The starting design is a 90-residue minibinder that lays a strand along the edge of its target's sheet and rests two helices on the surface beside it. The target is a reactive intermediate/imine deaminase from Synechococcales. All structures and binding effects described here are inferred by computation, not observed in experiments.

Target: MKKLIKNTGLFAITCLTNTFLAYPVFSQVQTFRSLSAPSSPYSGATRAGNTIYVGGVIGLSDNEKSLVPGGIEEEANAAFDHVIAMVEKAGGEKTDIAKCIVLVSNIDYFPDLNKVFKEKFPTAPPTRSTIVVDKIPMEAAIEVECTAYNKQ

Starting binder: GSSAVLVATSGAFDDGIEGQRMFLSLLRRLFDSLSSRGQSELTRKFLSQADRALSRIIEEARAAGSSAENRKLAREAEALRREVREELAS

The binder's T9 and G11 form backbone hydrogen bonds with the target's T130 and R128, while L6 lies against I131. The binder's F13, F23, L26 and L27 cover a hydrophobic patch around the target's I107 and F110. Its second helix adds salt bridges, from K45 to the target's D134, R52 to D108, and R56 to D108 and D112. Each round makes substitutions in the binder and compares the result with the baseline, the best design so far.

What follows from L to D at position 6, T to D at position 9 and L to Q at position 27? Predicted binding is weaker, and the variant has no reliable placement. The original side chains touch the target's I131, F110 and I107, respectively. Charged or polar groups probably suit these oily surfaces poorly, though their separate effects are unknown.

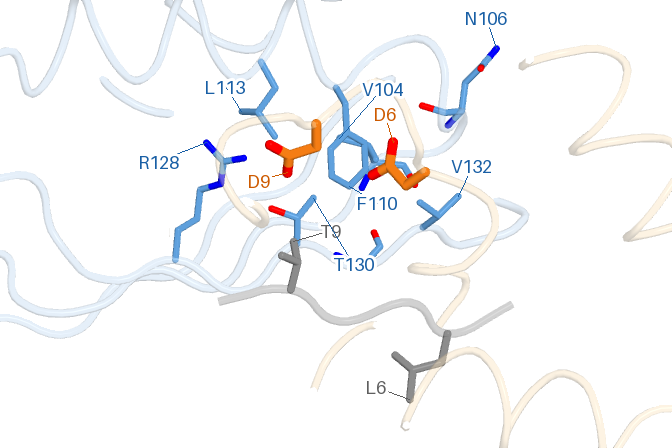
T9D and L6D overlaid on the baseline pose near target F110, T130 and I131, with old side chains gray, new ones orange and target residues blue. Dashes in these pictures mark polar contacts in a single prediction; the text counts only contacts that most of the models share.

How about F to D at position 13 with Q to K at position 49? The predicted effect is negative, leaving the docking uncertain. In the baseline, F13 covers the target's F110 and N114, while Q49 touches N106 and hydrogen-bonds to the backbone of I107. Losing either the aromatic ring or the amide could be responsible.

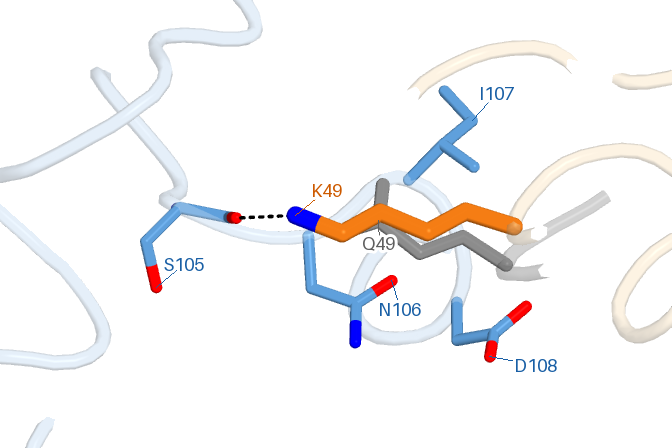
Q49K beside target N106, I107 and D108.

What do V to I at position 5 and F to M at position 23 do? Predicted affinity decreases, and no dependable pose emerges. V5 only grazes the target's strand, whereas F23 spans its I107, F110 and P111. Flexible methionine may cover that patch less well than a flat ring, but neither substitution is isolated.

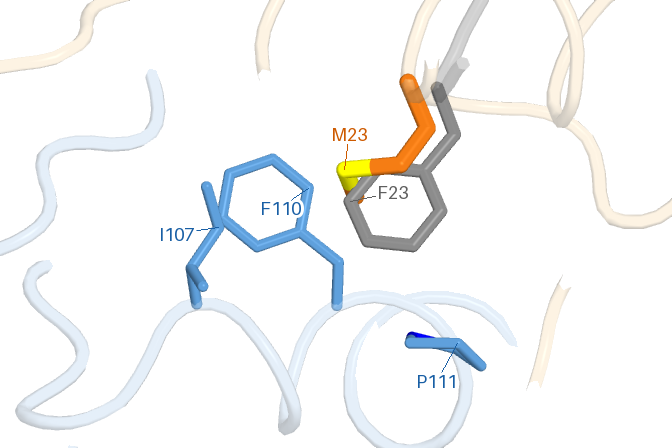
F23M with target I107, F110 and P111.

What happens with A to F at position 53 alone? The modelled interface deteriorates and loses its defined arrangement. A53, on the second helix, sits against the target's D108. A bulky ring may lack room there and offers the carboxylate no good partner.

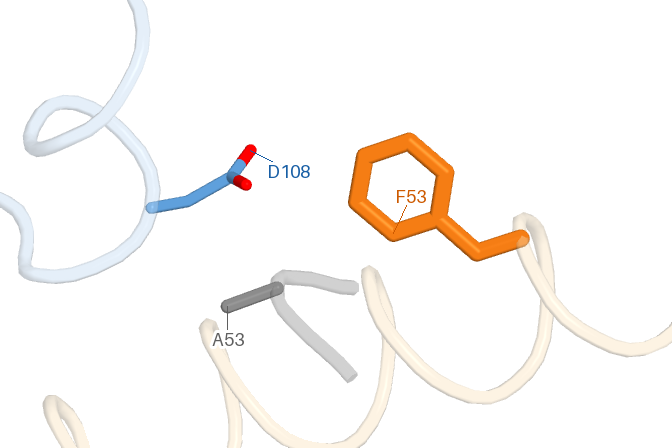
A53F overlaid on the baseline pose beside target D108.

And Q to R at position 49 by itself? Predicted binding weakens, with no trustworthy pose. Arginine can donate hydrogen bonds, but its length and charge may prevent it from matching glutamine's fit against the target's N106 and I107.

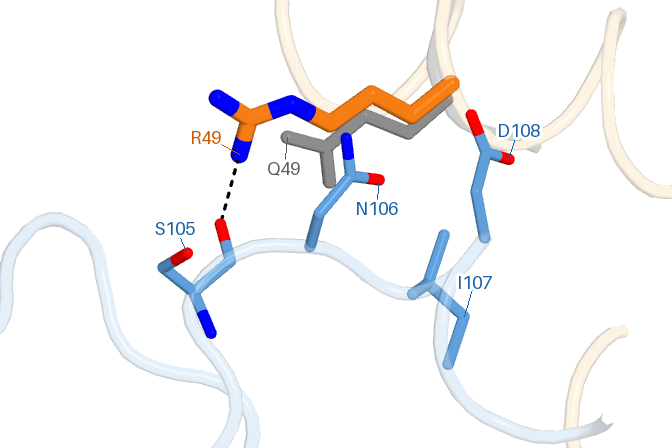
Q49R near target S105, N106, I107 and D108.

How does A to K at position 53 fare? The predicted effect is negative, and the binder's placement is again unresolved. Lysine could in principle pair with the target's D108, but the binder's R52 and R56 already do so. Since phenylalanine also loses here, limited space is a plausible explanation.

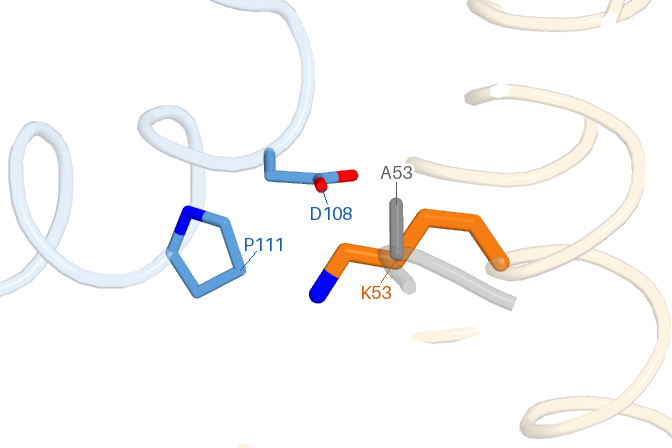
A53K with target D108 and P111.

What comes of G to M at position 11 and L to I at position 26? Predicted affinity is essentially unchanged, so the baseline stays. M11 only brushes the target's R128, without glycine's backbone hydrogen bond, and I26 has less contact with F110 than leucine does. These thinner contacts do not explain the even result.

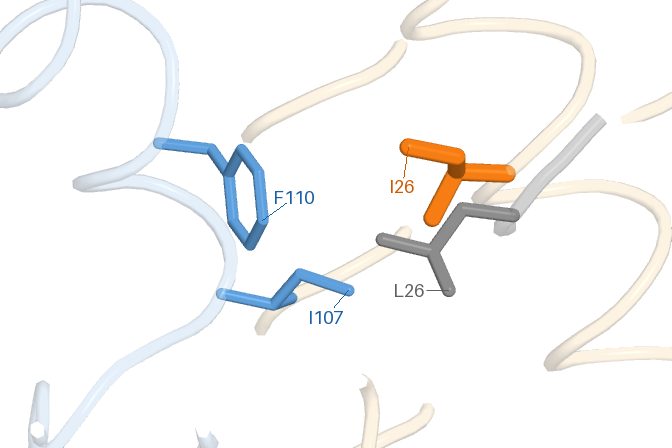
L26I near target I107 and F110.

What about V to T at position 7, T to W at position 9 and S to E at position 10? The modelled interface deteriorates, with no settled pose. All lie on the binder's strand, where V7 and S10 touch the target lightly and T9 meets F110 and T130. Tryptophan may crowd the strand pairing, though the other substitutions could contribute.

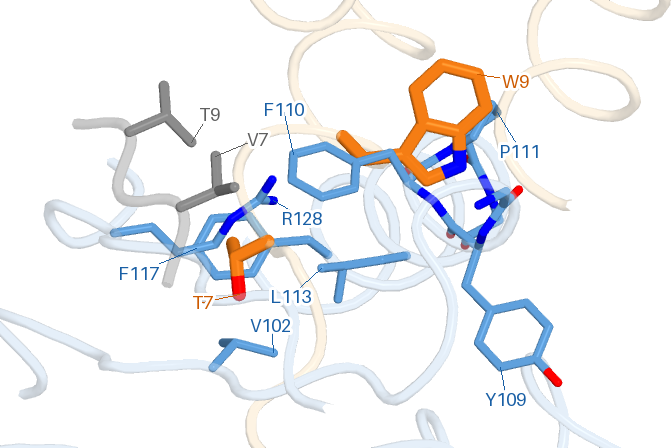
T9W and V7T overlaid on the baseline pose near target F110, L113 and R128.

How does the design respond to S to A at position 2, F to Y at position 13 and K to E at position 45? Predicted affinity falls, and the docking becomes unreliable. S2 has no lasting target contact, and tyrosine keeps the ring that F13 lays on the target's F110. K45, however, forms a salt bridge and a hydrogen bond with the target's D134, so repulsion from glutamate is the likeliest cause.

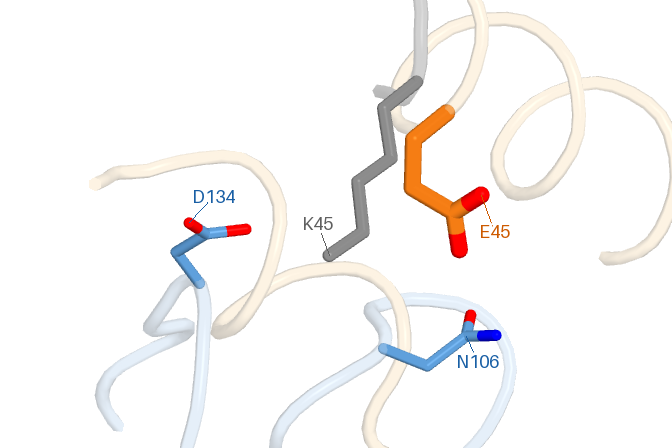
K45E overlaid on the baseline pose with target N106 and D134.

What results from S to K at position 3, V to Y at position 7 and F to Y at position 13? The predicted effect is positive, and this variant becomes the baseline. Position 3, previously out of steady contact, now grazes the target's D134, perhaps drawn by its opposite charge. Y7 touches the target's strand lightly, as valine did. Y13 only skims N114, and both it and T9 lose their packing against F110. The contacts do not account for the gain, which belongs to the substitutions as a group.

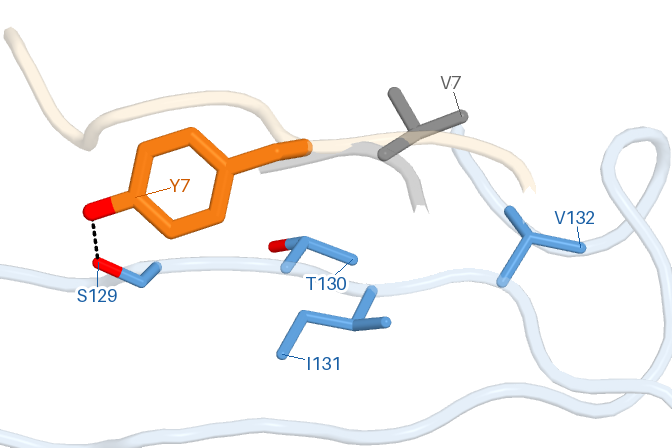
V7Y alongside target S129, T130, I131 and V132.

What does L to Y at position 30 do? Predicted affinity increases greatly, and Y30 is carried forward. Leucine at this first-helix position scarcely reaches the target's I107, whereas tyrosine rests against both I107 and V132. The larger ring probably fills a gap between the target's helix and strand. The binder's F46 also gains packing against V133 and D134, and R52 against D108, although Q49 loses its hydrogen bond to the I107 backbone.

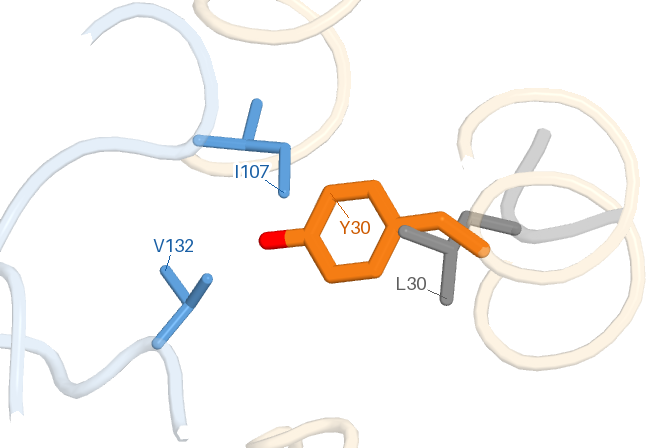
L30Y with target I107 and V132.

How about A to L at position 4 together with F to H at position 46? The modelled interface improves, and both substitutions join the baseline. Where A4 only brushes the target's I131 and V132, L4 makes a backbone hydrogen bond with D134. H46 gives up phenylalanine's packing on V132 and V133 but keeps touching D134 and hydrogen-bonds to it, a natural role for a polar ring beside an acid. The binder's L6 now rests on V132, while Q49 loses a hydrogen bond to the S105 backbone and R52 its salt bridge to D108. Better anchoring at D134 may outweigh these losses, but neither substitution can be credited alone.

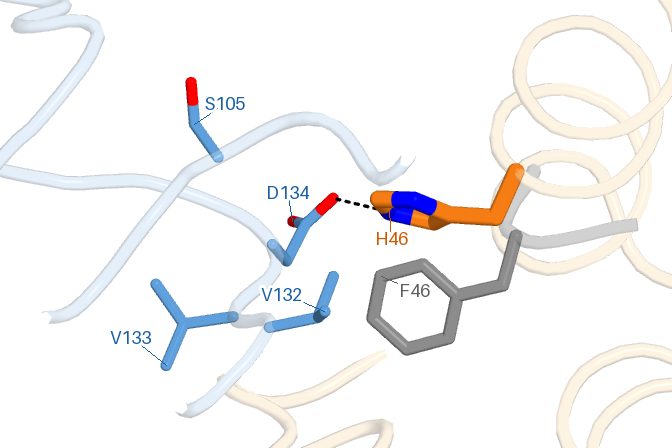
F46H near target V132, V133 and D134.

What follows from V to I at position 5, A to L at position 8 and T to I at position 9? Predicted binding is far weaker, with no credible pose. In this baseline, V5 lies on the target's I131, A8 skims T130 and I131, and T9 again touches F110 while pairing with T130. Added bulk may disrupt the closely paired strands.

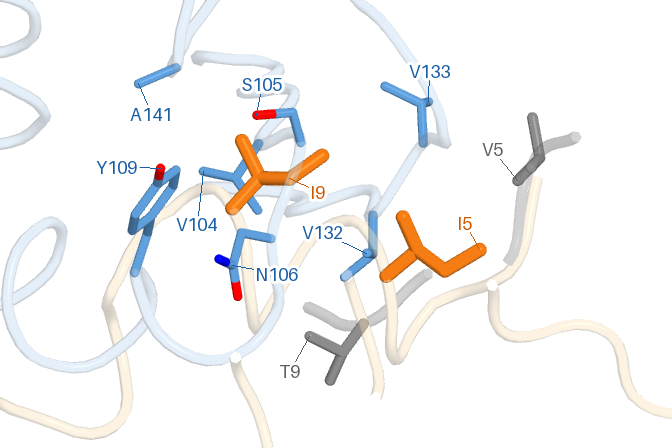
V5I and T9I overlaid on the baseline pose with target V104, V132 and V133.

And V to I at position 5, T to I at position 9 and E to R at position 87? Predicted affinity drops sharply, and the placement is uncertain. E87, on the third helix, has no regular target contact, so suspicion falls mainly on the substitutions facing the target's I131 and F110.

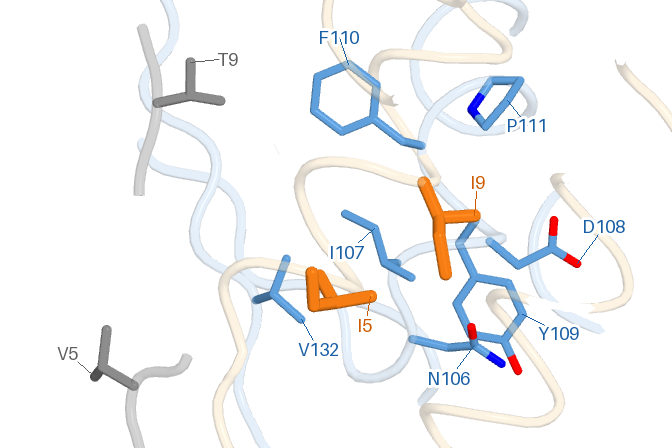
T9I and V5I overlaid on the baseline pose with target I107, F110 and V132.

What about A to L at position 8, T to I at position 9 and E to R at position 87? The predicted effect is strongly negative, again without a defined pose. V5 keeps its valine this time, so the loss does not require a change there.

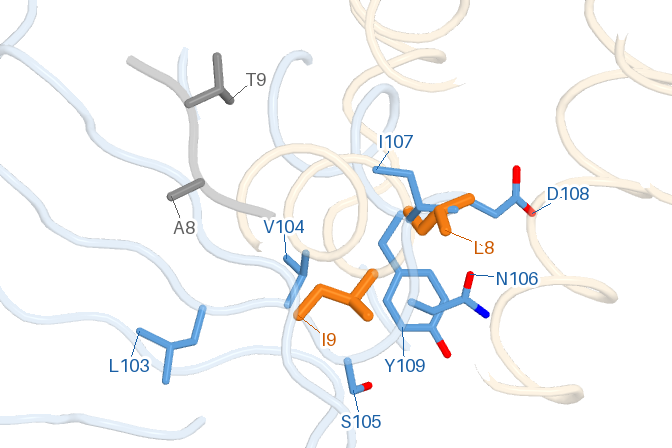
T9I and A8L overlaid on the baseline pose with target V104, N106 and I107.

What happens with just T to I at position 9 and E to R at position 87? The modelled interface deteriorates severely, and the docking is unresolved. Isoleucine at position 9 is common to these four large losses, making it the leading suspect, although it is never tested alone. Threonine's smaller size or its hydroxyl may matter beside the target's F110 and T130.

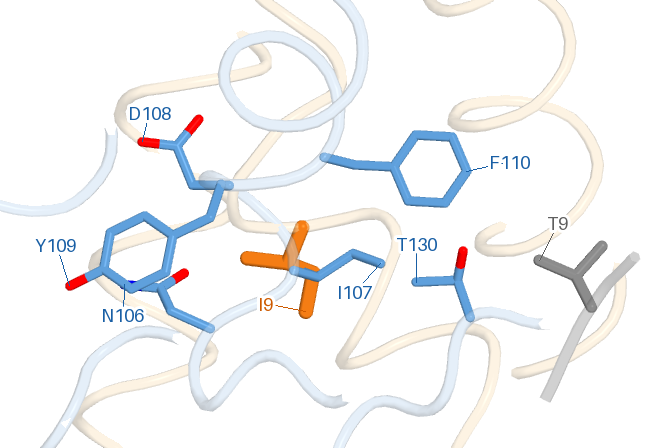
T9I overlaid on the baseline pose with target I107, F110 and T130.

How do A to Y at position 8, L to M at position 27 and Q to M at position 49 fare? Predicted binding is much weaker, with no convincing placement. Tyrosine adds bulk near the target's T130 and I131, while the methionines replace a branched side chain on I107 and an amide on N106. Any of these could contribute.

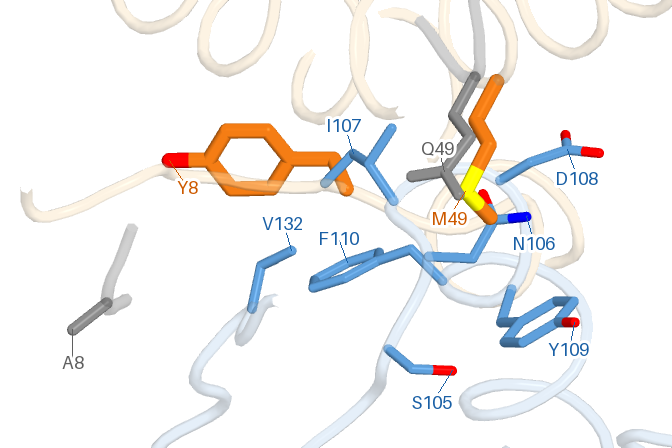
Q49M and A8Y overlaid on the baseline pose with target N106, I107 and V132.

The best design overall carries K3, L4, Y7, Y13, Y30 and H46, and its predicted binding is far stronger than the starting design's.

Final binder: GSKLVLYATSGAYDDGIEGQRMFLSLLRRYFDSLSSRGQSELTRKHLSQADRALSRIIEEARAAGSSAENRKLAREAEALRREVREELAS

Its interface is confidently modelled. The backbones of L6 and Y7 pair with the target's V132, Y13 rests on F110 and N114, and D15 forms a salt bridge with K118.

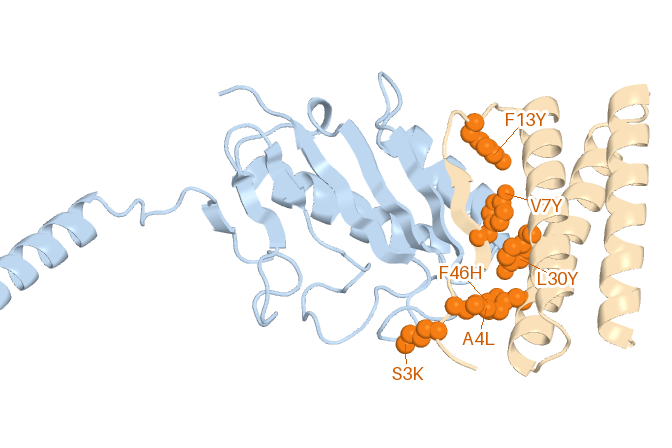
The final complex, with the target pale blue, the binder pale orange and side chains that differ from the start as orange spheres.

For this target, the predictions favor a binder strand whose backbone pairs with T130, V132 and D134, with threonine retained at binder position 9. They favor hydrophobic cover over the target's I107 and F110 from the binder's Y13, F23, L26 and L27, and most clearly a large ring, tyrosine, at position 30 reaching I107 and V132. At the acidic rim, the preferred design sets K45 and H46 against the target's D134 and R56 against D108 and D112, keeping glutamine at position 49 and a small alanine at 53. The predictions argue against arginine at 49 and large side chains at 53. Less certainly, because these substitutions come in groups, they discourage added bulk at 8 or 9, acidic groups on the hydrophobic surfaces, and a negative charge facing D134.